Designing a nanobody against a transposase zinc-ribbon protein

The target is a transposase zinc-ribbon domain-containing protein from Reyranella soli, possibly a single domain of it.

Target sequence: MEQELNRRTREALAMFADEVSAHRYLERVLWPDGVRCPRCRSGSRVRKLNGASTRAGTYKCYGCRKMFSLLHGTVMSSSHVPAHKWLQAIYLTDGGTRPMRPYHLHRILDVSFKTASSMMRRICEE

Starting nanobody, numbered sequentially along the chain: QVQLQESGGGVVGPGGSLRLACAFSGRTSNIKNAAWFRQTPGEERDFVAAIFWILGATSYGDFVEGRFTITRDNAKNTVNLQMNFLKPEDTADYYCAASRGILNVWTLKYWGQGTQVTVSS

This is the structural model for those sequences.
């Protein structure tokens, strides 16, 4: 029981260690056939922006001439919590032999108890 | 103990539209992701569309080209695929699938039996 929670905690922290790993996971999940513009749904005129002054996970659609974020339309787009902590929270609440509790989650993620409770409510809303 | 049942398939002329529905029944509270795939005889299944309601996003296969829209109707416990501007190449068996986990979105444990879409040439 305790060994399983500790193992799953180590896995979550390693799998989603930073924003780069979080964004790579989301790119694979959201666009298995390659990136698509959320407005016109074209893939052929979309480029990922990799410049030094560009935020990670930013894309440009040359059909619409607008930029968009990898996080657009996700639960993470309006949250102050970084994406990698969201994914760690989801991993930890979506498995194991015991329900995750906000008290443990807030300590694992290093976020406030209120923030952890809010995140869990949104993850477990049904 | 989750059942998926597709409906809405049929025969339509080129340029026509169809709306497929995937109804969930049984213990559906653990279903947080759904997808549509299609298959022609002798070929591998092709990804059509997916919807992830906890992550809050949708995804579409290359060949969709903006013609299809996946939506969720929580009140009716269904996931729908609106298909517009249908082409003969869209002729296939269409399957809905769902995953139990929020993050393992492509670990699709539950599958329906399929509904045939035929676009006459």
């Amino acid at each position: 029981m305790e060994q399983e929670l500790n193992r799953r905690t180590r896995e979550a922290l390693a799998m989603f260690a930073d924003e780069v790993s979080a964004h790579r996971y989301l790119e694979r999940v959201l666009w298995p056939d390659g990136v698509r513009c959320p407005r016109c749904r074209s893939g052929s005129r979309v480029r990922k922006l990799n410049g030094a002054s560009t935020r990670a996970g930013t894309y440009k659609c040359y059909g619409c001439r607008k930029m968009f974020s990898l996080l657009h339309g996700t639960v993470m787009s309006s949250s102050h919590v970084p994406a990698h902590k969201w994914l760690q929270a989801i991993y930890l609440t979506d498995g194991g032999t015991r329900p995750m509790r906000p008290y443990h989650l807030h300590r694992i993620l290093d976020v406030s108890f209120k923030t952890a409770s809010s995140m869990m409510r949104r993850i477990c809303e049904e | 103990q989750v059942q998926l049942q597709e409906s809405g398939g049929g025969v339509v002329g080129p340029g026509g539209s169809l709306r497929l529905a995937c109804a969930f029944s049984g213990r559906t509270s653990n279903i947080k992701n759904a997808a549509w795939f299609r298959q022609t005889p002798g070929e591998e299944r092709d990804f059509v569309a997916a919807i992830f309601w906890i992550l809050g996003a949708t995804s579409y296969g290359d060949f969709v080209e903006g013609r299809f829209t996946i939506t969720r109707d929580n009140a009716k416990n269904t996931v729908n695929l609106q298909m517009n501007f249908l082409k003969p190449e869209d002729t296939a068996d269409y399957y809905c699938a769902a995953s139990r986990g929020i993050l393992n979105v492509w670990t699709l444990k539950y599958w329906g039996q399929g509904t045939q879409v035929t676009v006459s040439s």

All structures and binding effects described here come from computation, and none has been measured in a laboratory.

1. What does G56→N do in the binder's CDR2, where the glycine only grazes target G73 and T74? The mutation is predicted to be advantageous, giving a new best design so far. Asparagine hydrogen-bonds to the backbone of G73 and rests against T74, probably supplying a polar anchor that glycine cannot.

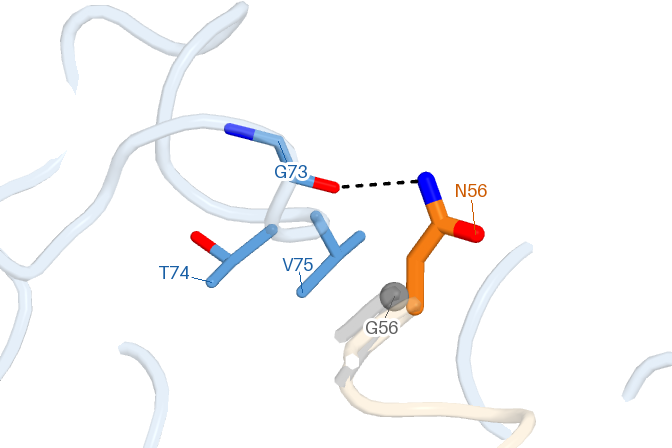
G56→N beside target G73, T74 and V75, with the old side chain gray, the new one orange and target residues blue. The close-ups each come from a single predicted structure, whose polar contacts are dashed; a bond that most other predictions lack is treated as absent in the text.

2. Binder L55 makes a backbone-to-backbone hydrogen bond with target V75, and N56 bonds to target G73. How do L55→G and N56→G fare together? The pair is predicted to be severely damaging and is dropped. No reliable bound pose emerges. Since the starting design bound with G56 in the model, suspicion falls on L55→G, which may leave the loop too flexible.

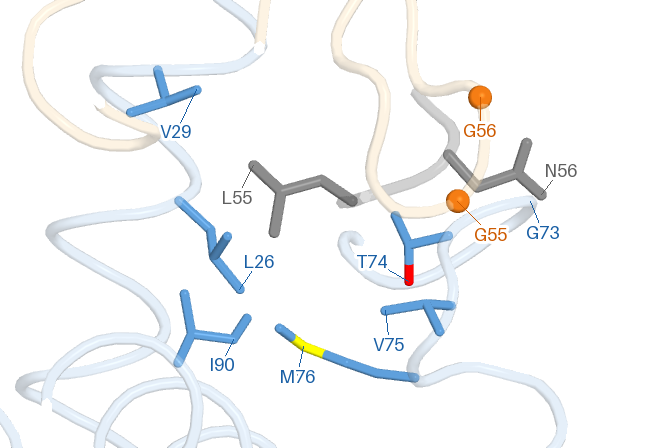
L55→G and N56→G laid onto the earlier pose, near target L26, G73, T74 and V75.

3. Binder N56 touches target T74 and bonds to G73, so what follows from N56→F? Binding is predicted to weaken, and asparagine stays. The ring lies against T74 and V75, and binder I54 reaches target I90, but the hydrogen bond disappears. This site may prefer a polar amide to a hydrophobic ring.

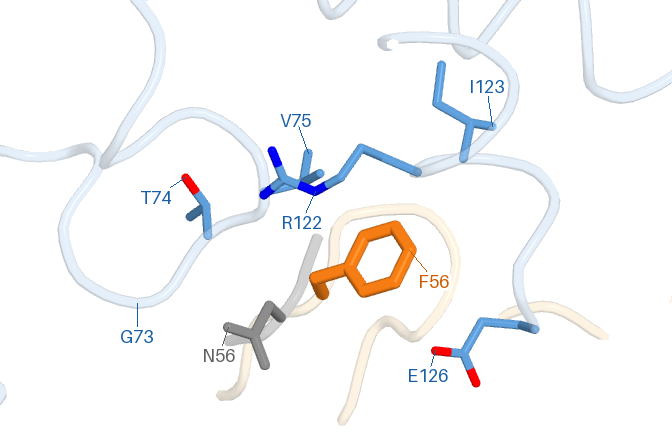
N56→F with target G73, T74, V75 and R122.

4. What if L55→G is paired with I102→L in CDR3? Binder L55 bonds to target V75, while I102 touches target I90 and D94 and hydrogen-bonds to D94 through its backbone. The result is a large predicted loss, and neither mutation is kept. The model finds no convincing pose. Sharing L55→G with step 2 suggests a common cause, though I102→L is not isolated here.

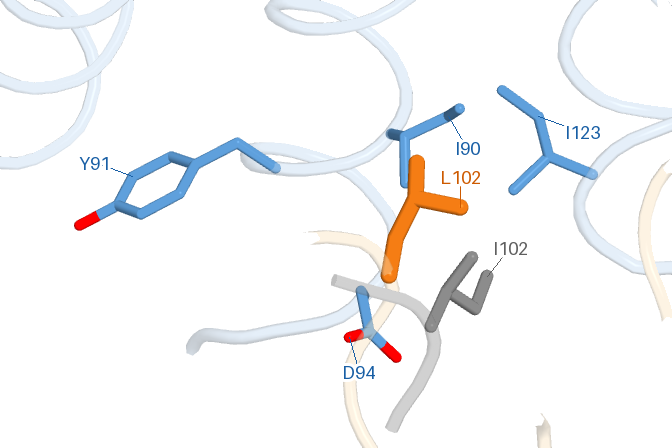
I102→L laid onto the earlier pose, near target I90, Y91, D94 and I123.

5. How does the binder respond to L55→N with T58→M, given that L55 bonds to target V75 and T58 merely brushes target L30? This variant is expected to be a far weaker binder and is set aside. Its pose is again uncertain. Asparagine could in principle keep the backbone bond, so leucine's hydrophobic bulk may matter, although the methionine could also contribute.

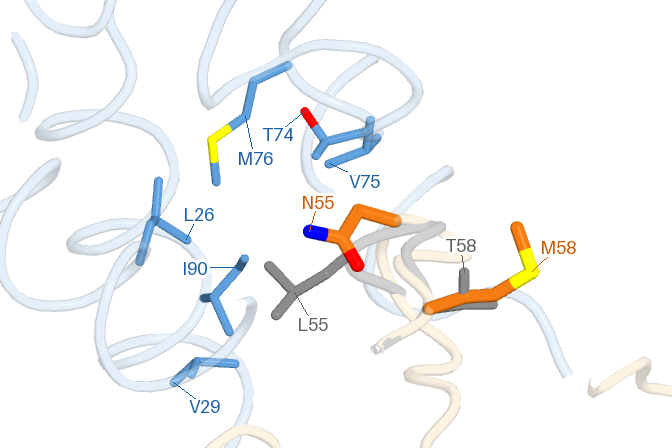
L55→N and T58→M laid onto the earlier pose, near target L26, V29, V75 and M76.

6. N56→Q lengthens the binder side chain that meets target G73 and T74. What is the effect? It is predicted to strengthen binding, and this becomes the best design so far. Glutamine trades those contacts for V75, while binder I54 settles against target I90. The longer amide may fit better, but the contacts alone do not explain the gain.

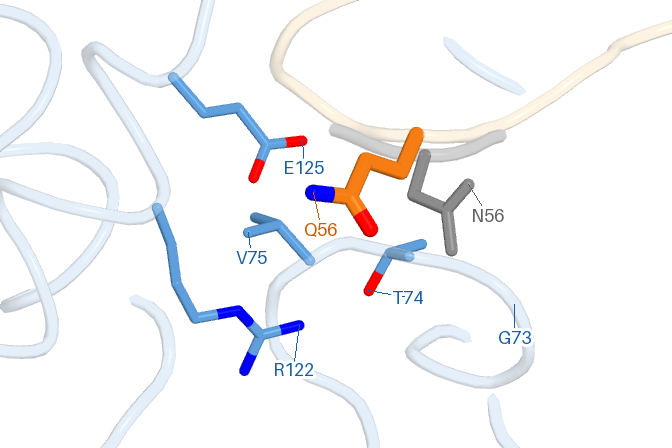
N56→Q among target G73, T74, V75, R122 and E125.

7. Binder S59 touches target L30 and hydrogen-bonds to its backbone. What comes of S59→T? The mutation is predicted to be tolerated, with no real gain, so serine remains. Threonine keeps the same interactions, presumably because it retains the hydroxyl. Elsewhere, binder A57 meets target T74 and binder I102 leaves target I90.

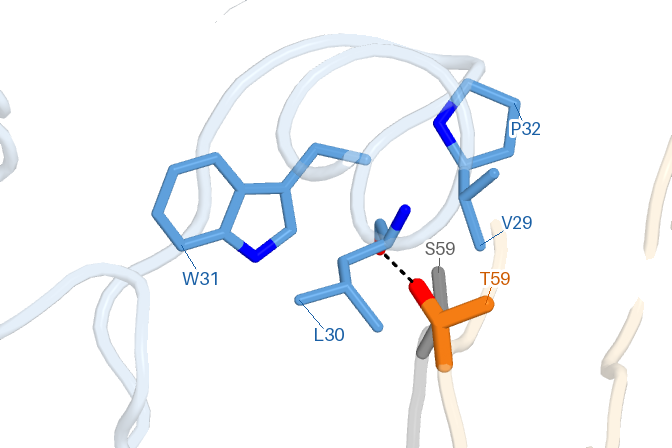
S59→T next to target V29, L30, W31 and P32.

8. What about T58→M alone, at a binder position that now has no consistent contact with the target? Predicted binding is essentially unchanged, and threonine stays. Methionine finds no lasting partner either. This makes L55→N the likelier cause of the loss in step 5.

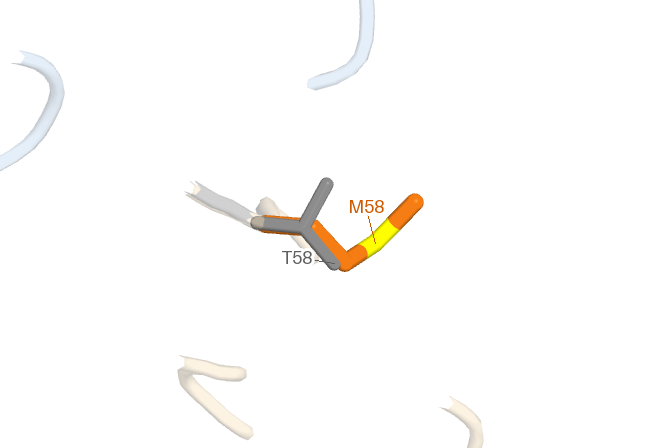
T58→M, with no target residue close enough to be drawn.

9. Binder Q56 rests against target V75, so how does Q56→Y compare? It brings a predicted loss and is not adopted. Tyrosine touches target T74, V75 and E126 and bonds to the backbone of R122. However, CDR3 rearranges, with binder L103 losing target F16 and its bond to Y25, which passes to binder I102. A bulky ring here may gain local contacts at the expense of the overall fit.

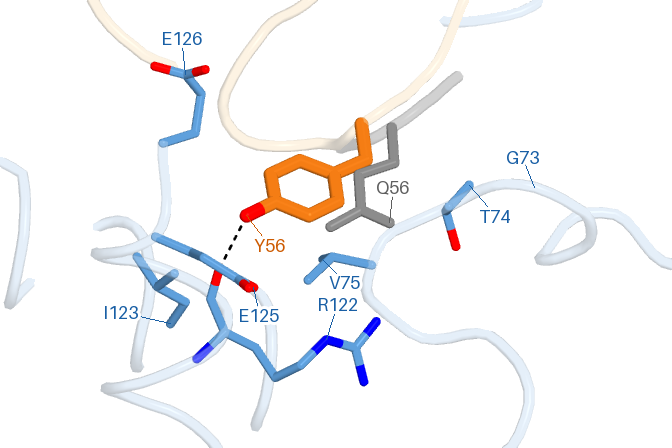
Q56→Y with target T74, V75, R122 and E126.

10. F52→Y adds a hydroxyl to the binder ring lying against target V29 and L30. How does that turn out? The variant is expected to be a weaker binder, so phenylalanine is retained. Tyrosine keeps those contacts and bonds to the backbone of V29, but binder S59 loses its bond to L30 and binder Y60 leaves target R41. Accommodating the hydroxyl may displace its neighbors.

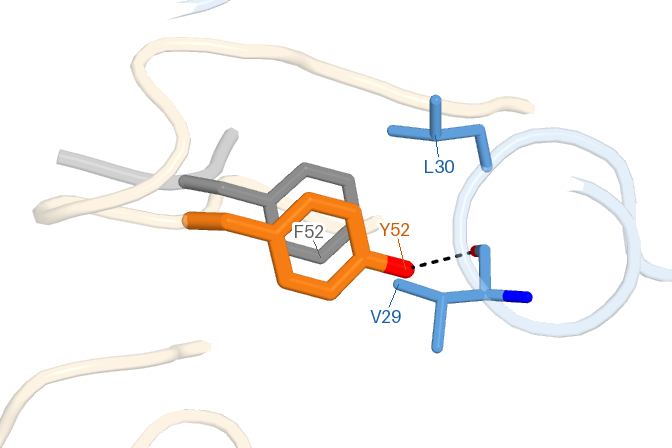
F52→Y against target V29 and L30.

11. What happens with I54→R and L103→I together? Binder I54 touches target I90, while L103 contacts target F16, Y25, I90 and Y91 and bonds to Y25 through its backbone. The pair is predicted to be advantageous, and both mutations enter the best design so far. Arginine lies along target I90 and I123 and forms a salt bridge with D94. I103 sits against target M15, F16 and Y91, and binder I102 takes over the Y25 bond. Binder L55 and A57 also reach target L26 and T74, respectively. Charge pairing and a better hydrophobic fit are both plausible reasons, and this step cannot separate them.

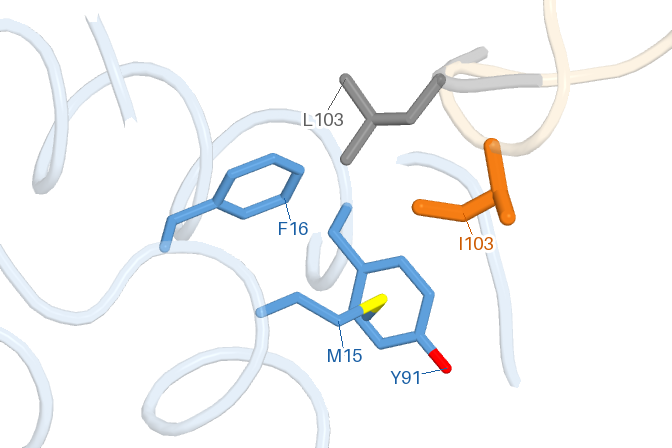
L103→I near target M15, F16 and Y91, with the old binder laid onto the new pose.

12. Binder R54 pairs with target D94 and touches I90 and I123, while L55 touches target L26 and bonds to V75. What do R54→I and L55→I do? They are predicted to weaken binding greatly and are discarded. I54 keeps only I90, and I55 retains the backbone bond but exchanges L26 for M76. Binder Q56 also loses a bond it had acquired to the backbone of target R122. The missing salt bridge and isoleucine's different branching could each contribute.

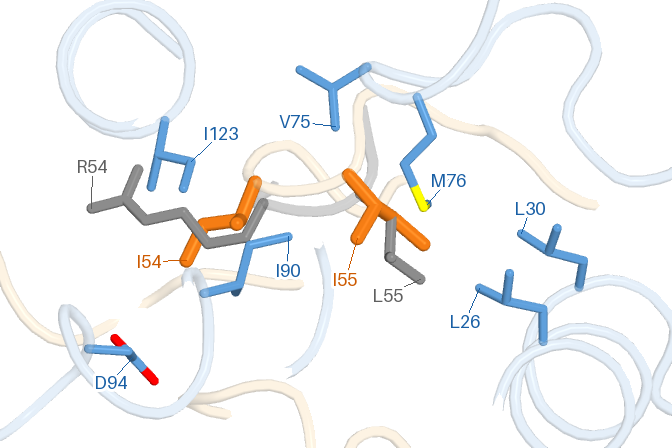
R54→I and L55→I among target L26, V75, M76, I90 and D94.

13. How does I102→L fare alone, now that binder I102 touches target Y25, L87, I90 and Y91 and bonds to Y25? It is predicted to be tolerated without improvement, so isoleucine stays. Leucine preserves these interactions and adds target F16, though binder Y60 and D62 lose some contact. The patch seems to accept either shape, which further implicates L55→G in step 4.

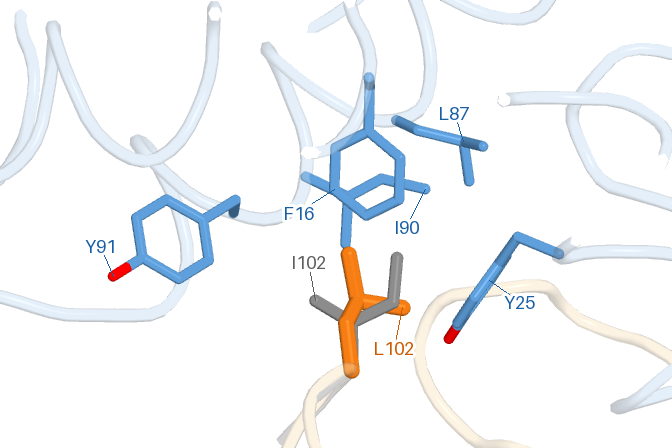
I102→L with target F16, Y25, L87, I90 and Y91.

14. Consider F52→L with Q56→D, where binder F52 covers target V29 and L30, and Q56 touches target V75 and bonds to R122. What results? A large predicted loss follows, and the pair is rejected. Leucine scarcely reaches V29 and L30, while aspartate keeps V75 but loses the bond. Reduced hydrophobic cover and a negative charge near target E125 are possible causes, neither tested alone.

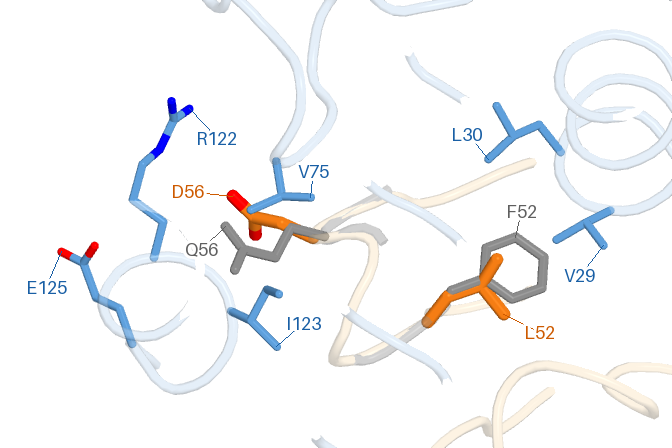
F52→L and Q56→D near target V29, L30, V75, R122 and E125.

15. Binder F52 lies against target V29 and L30, and A57 against target T74. What is the effect of F52→W with A57→S? The combination is predicted to be damaging and is not kept. Serine still touches T74, but tryptophan loses L30, and binder W106 loses its bond to the backbone of V29. The larger ring may fit poorly, though a cost from serine cannot be excluded.

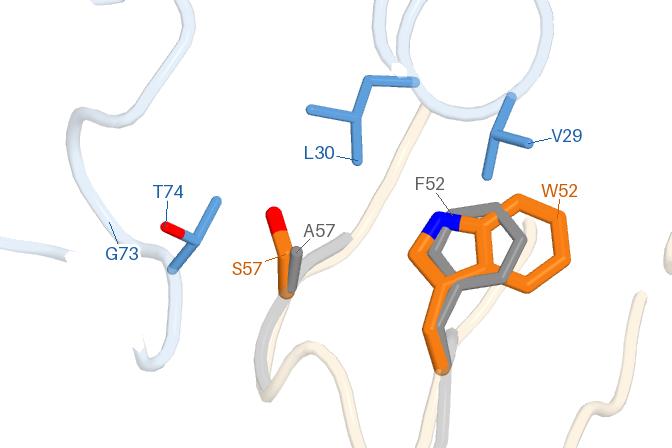
F52→W and A57→S beside target V29, L30, G73 and T74.

The best design overall comes from step 11 and carries I54→R, G56→Q and L103→I. It has a confidently modelled interface and is expected to be a far stronger binder than the starting nanobody.

Final sequence: QVQLQESGGGVVGPGGSLRLACAFSGRTSNIKNAAWFRQTPGEERDFVAAIFWRLQATSYGDFVEGRFTITRDNAKNTVNLQMNFLKPEDTADYYCAASRGIINVWTLKYWGQGTQVTVSS

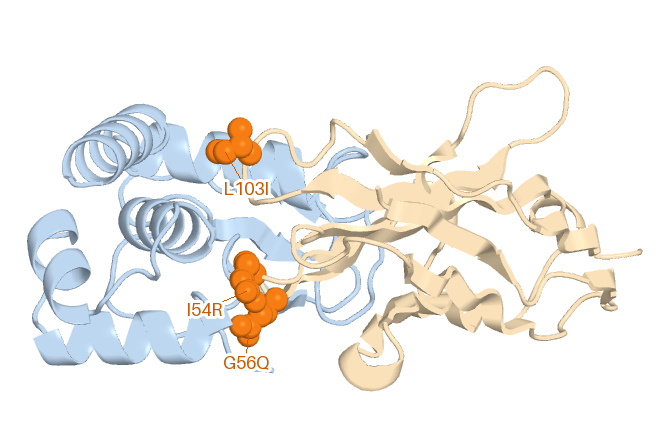
The final complex, with the target pale blue, the binder pale orange and the side chains that differ from the start as orange spheres.

The predictions favor a binder that covers the target's hydrophobic helical surface and adds well-placed polar contacts. In CDR2, that means phenylalanine at 52 over target V29 and L30, leucine at 55 by L26 and V75, and a neutral amide at 56, preferably glutamine. A small hydroxyl side chain suits 59, while 58 appears to matter little. In CDR3, isoleucine or leucine at 102 fits against target Y25, L87, I90 and Y91. Arginine at 54, facing target D94, and isoleucine at 103, facing M15, F16 and Y91, are favored as a pair. Binder F47, Y60, D62, V105 and W106 also support the modelled interface, including a salt bridge from D62 to target R36, but were never varied.

The predictions argue against aromatic rings at 56 and tyrosine at 52. They also disfavor every variant that replaces L55, or puts leucine or tryptophan at 52 or aspartate at 56, although these mutations were only tried alongside others. An extra contact or hydrogen bond is no guarantee of a predicted gain, especially when neighboring interactions are lost.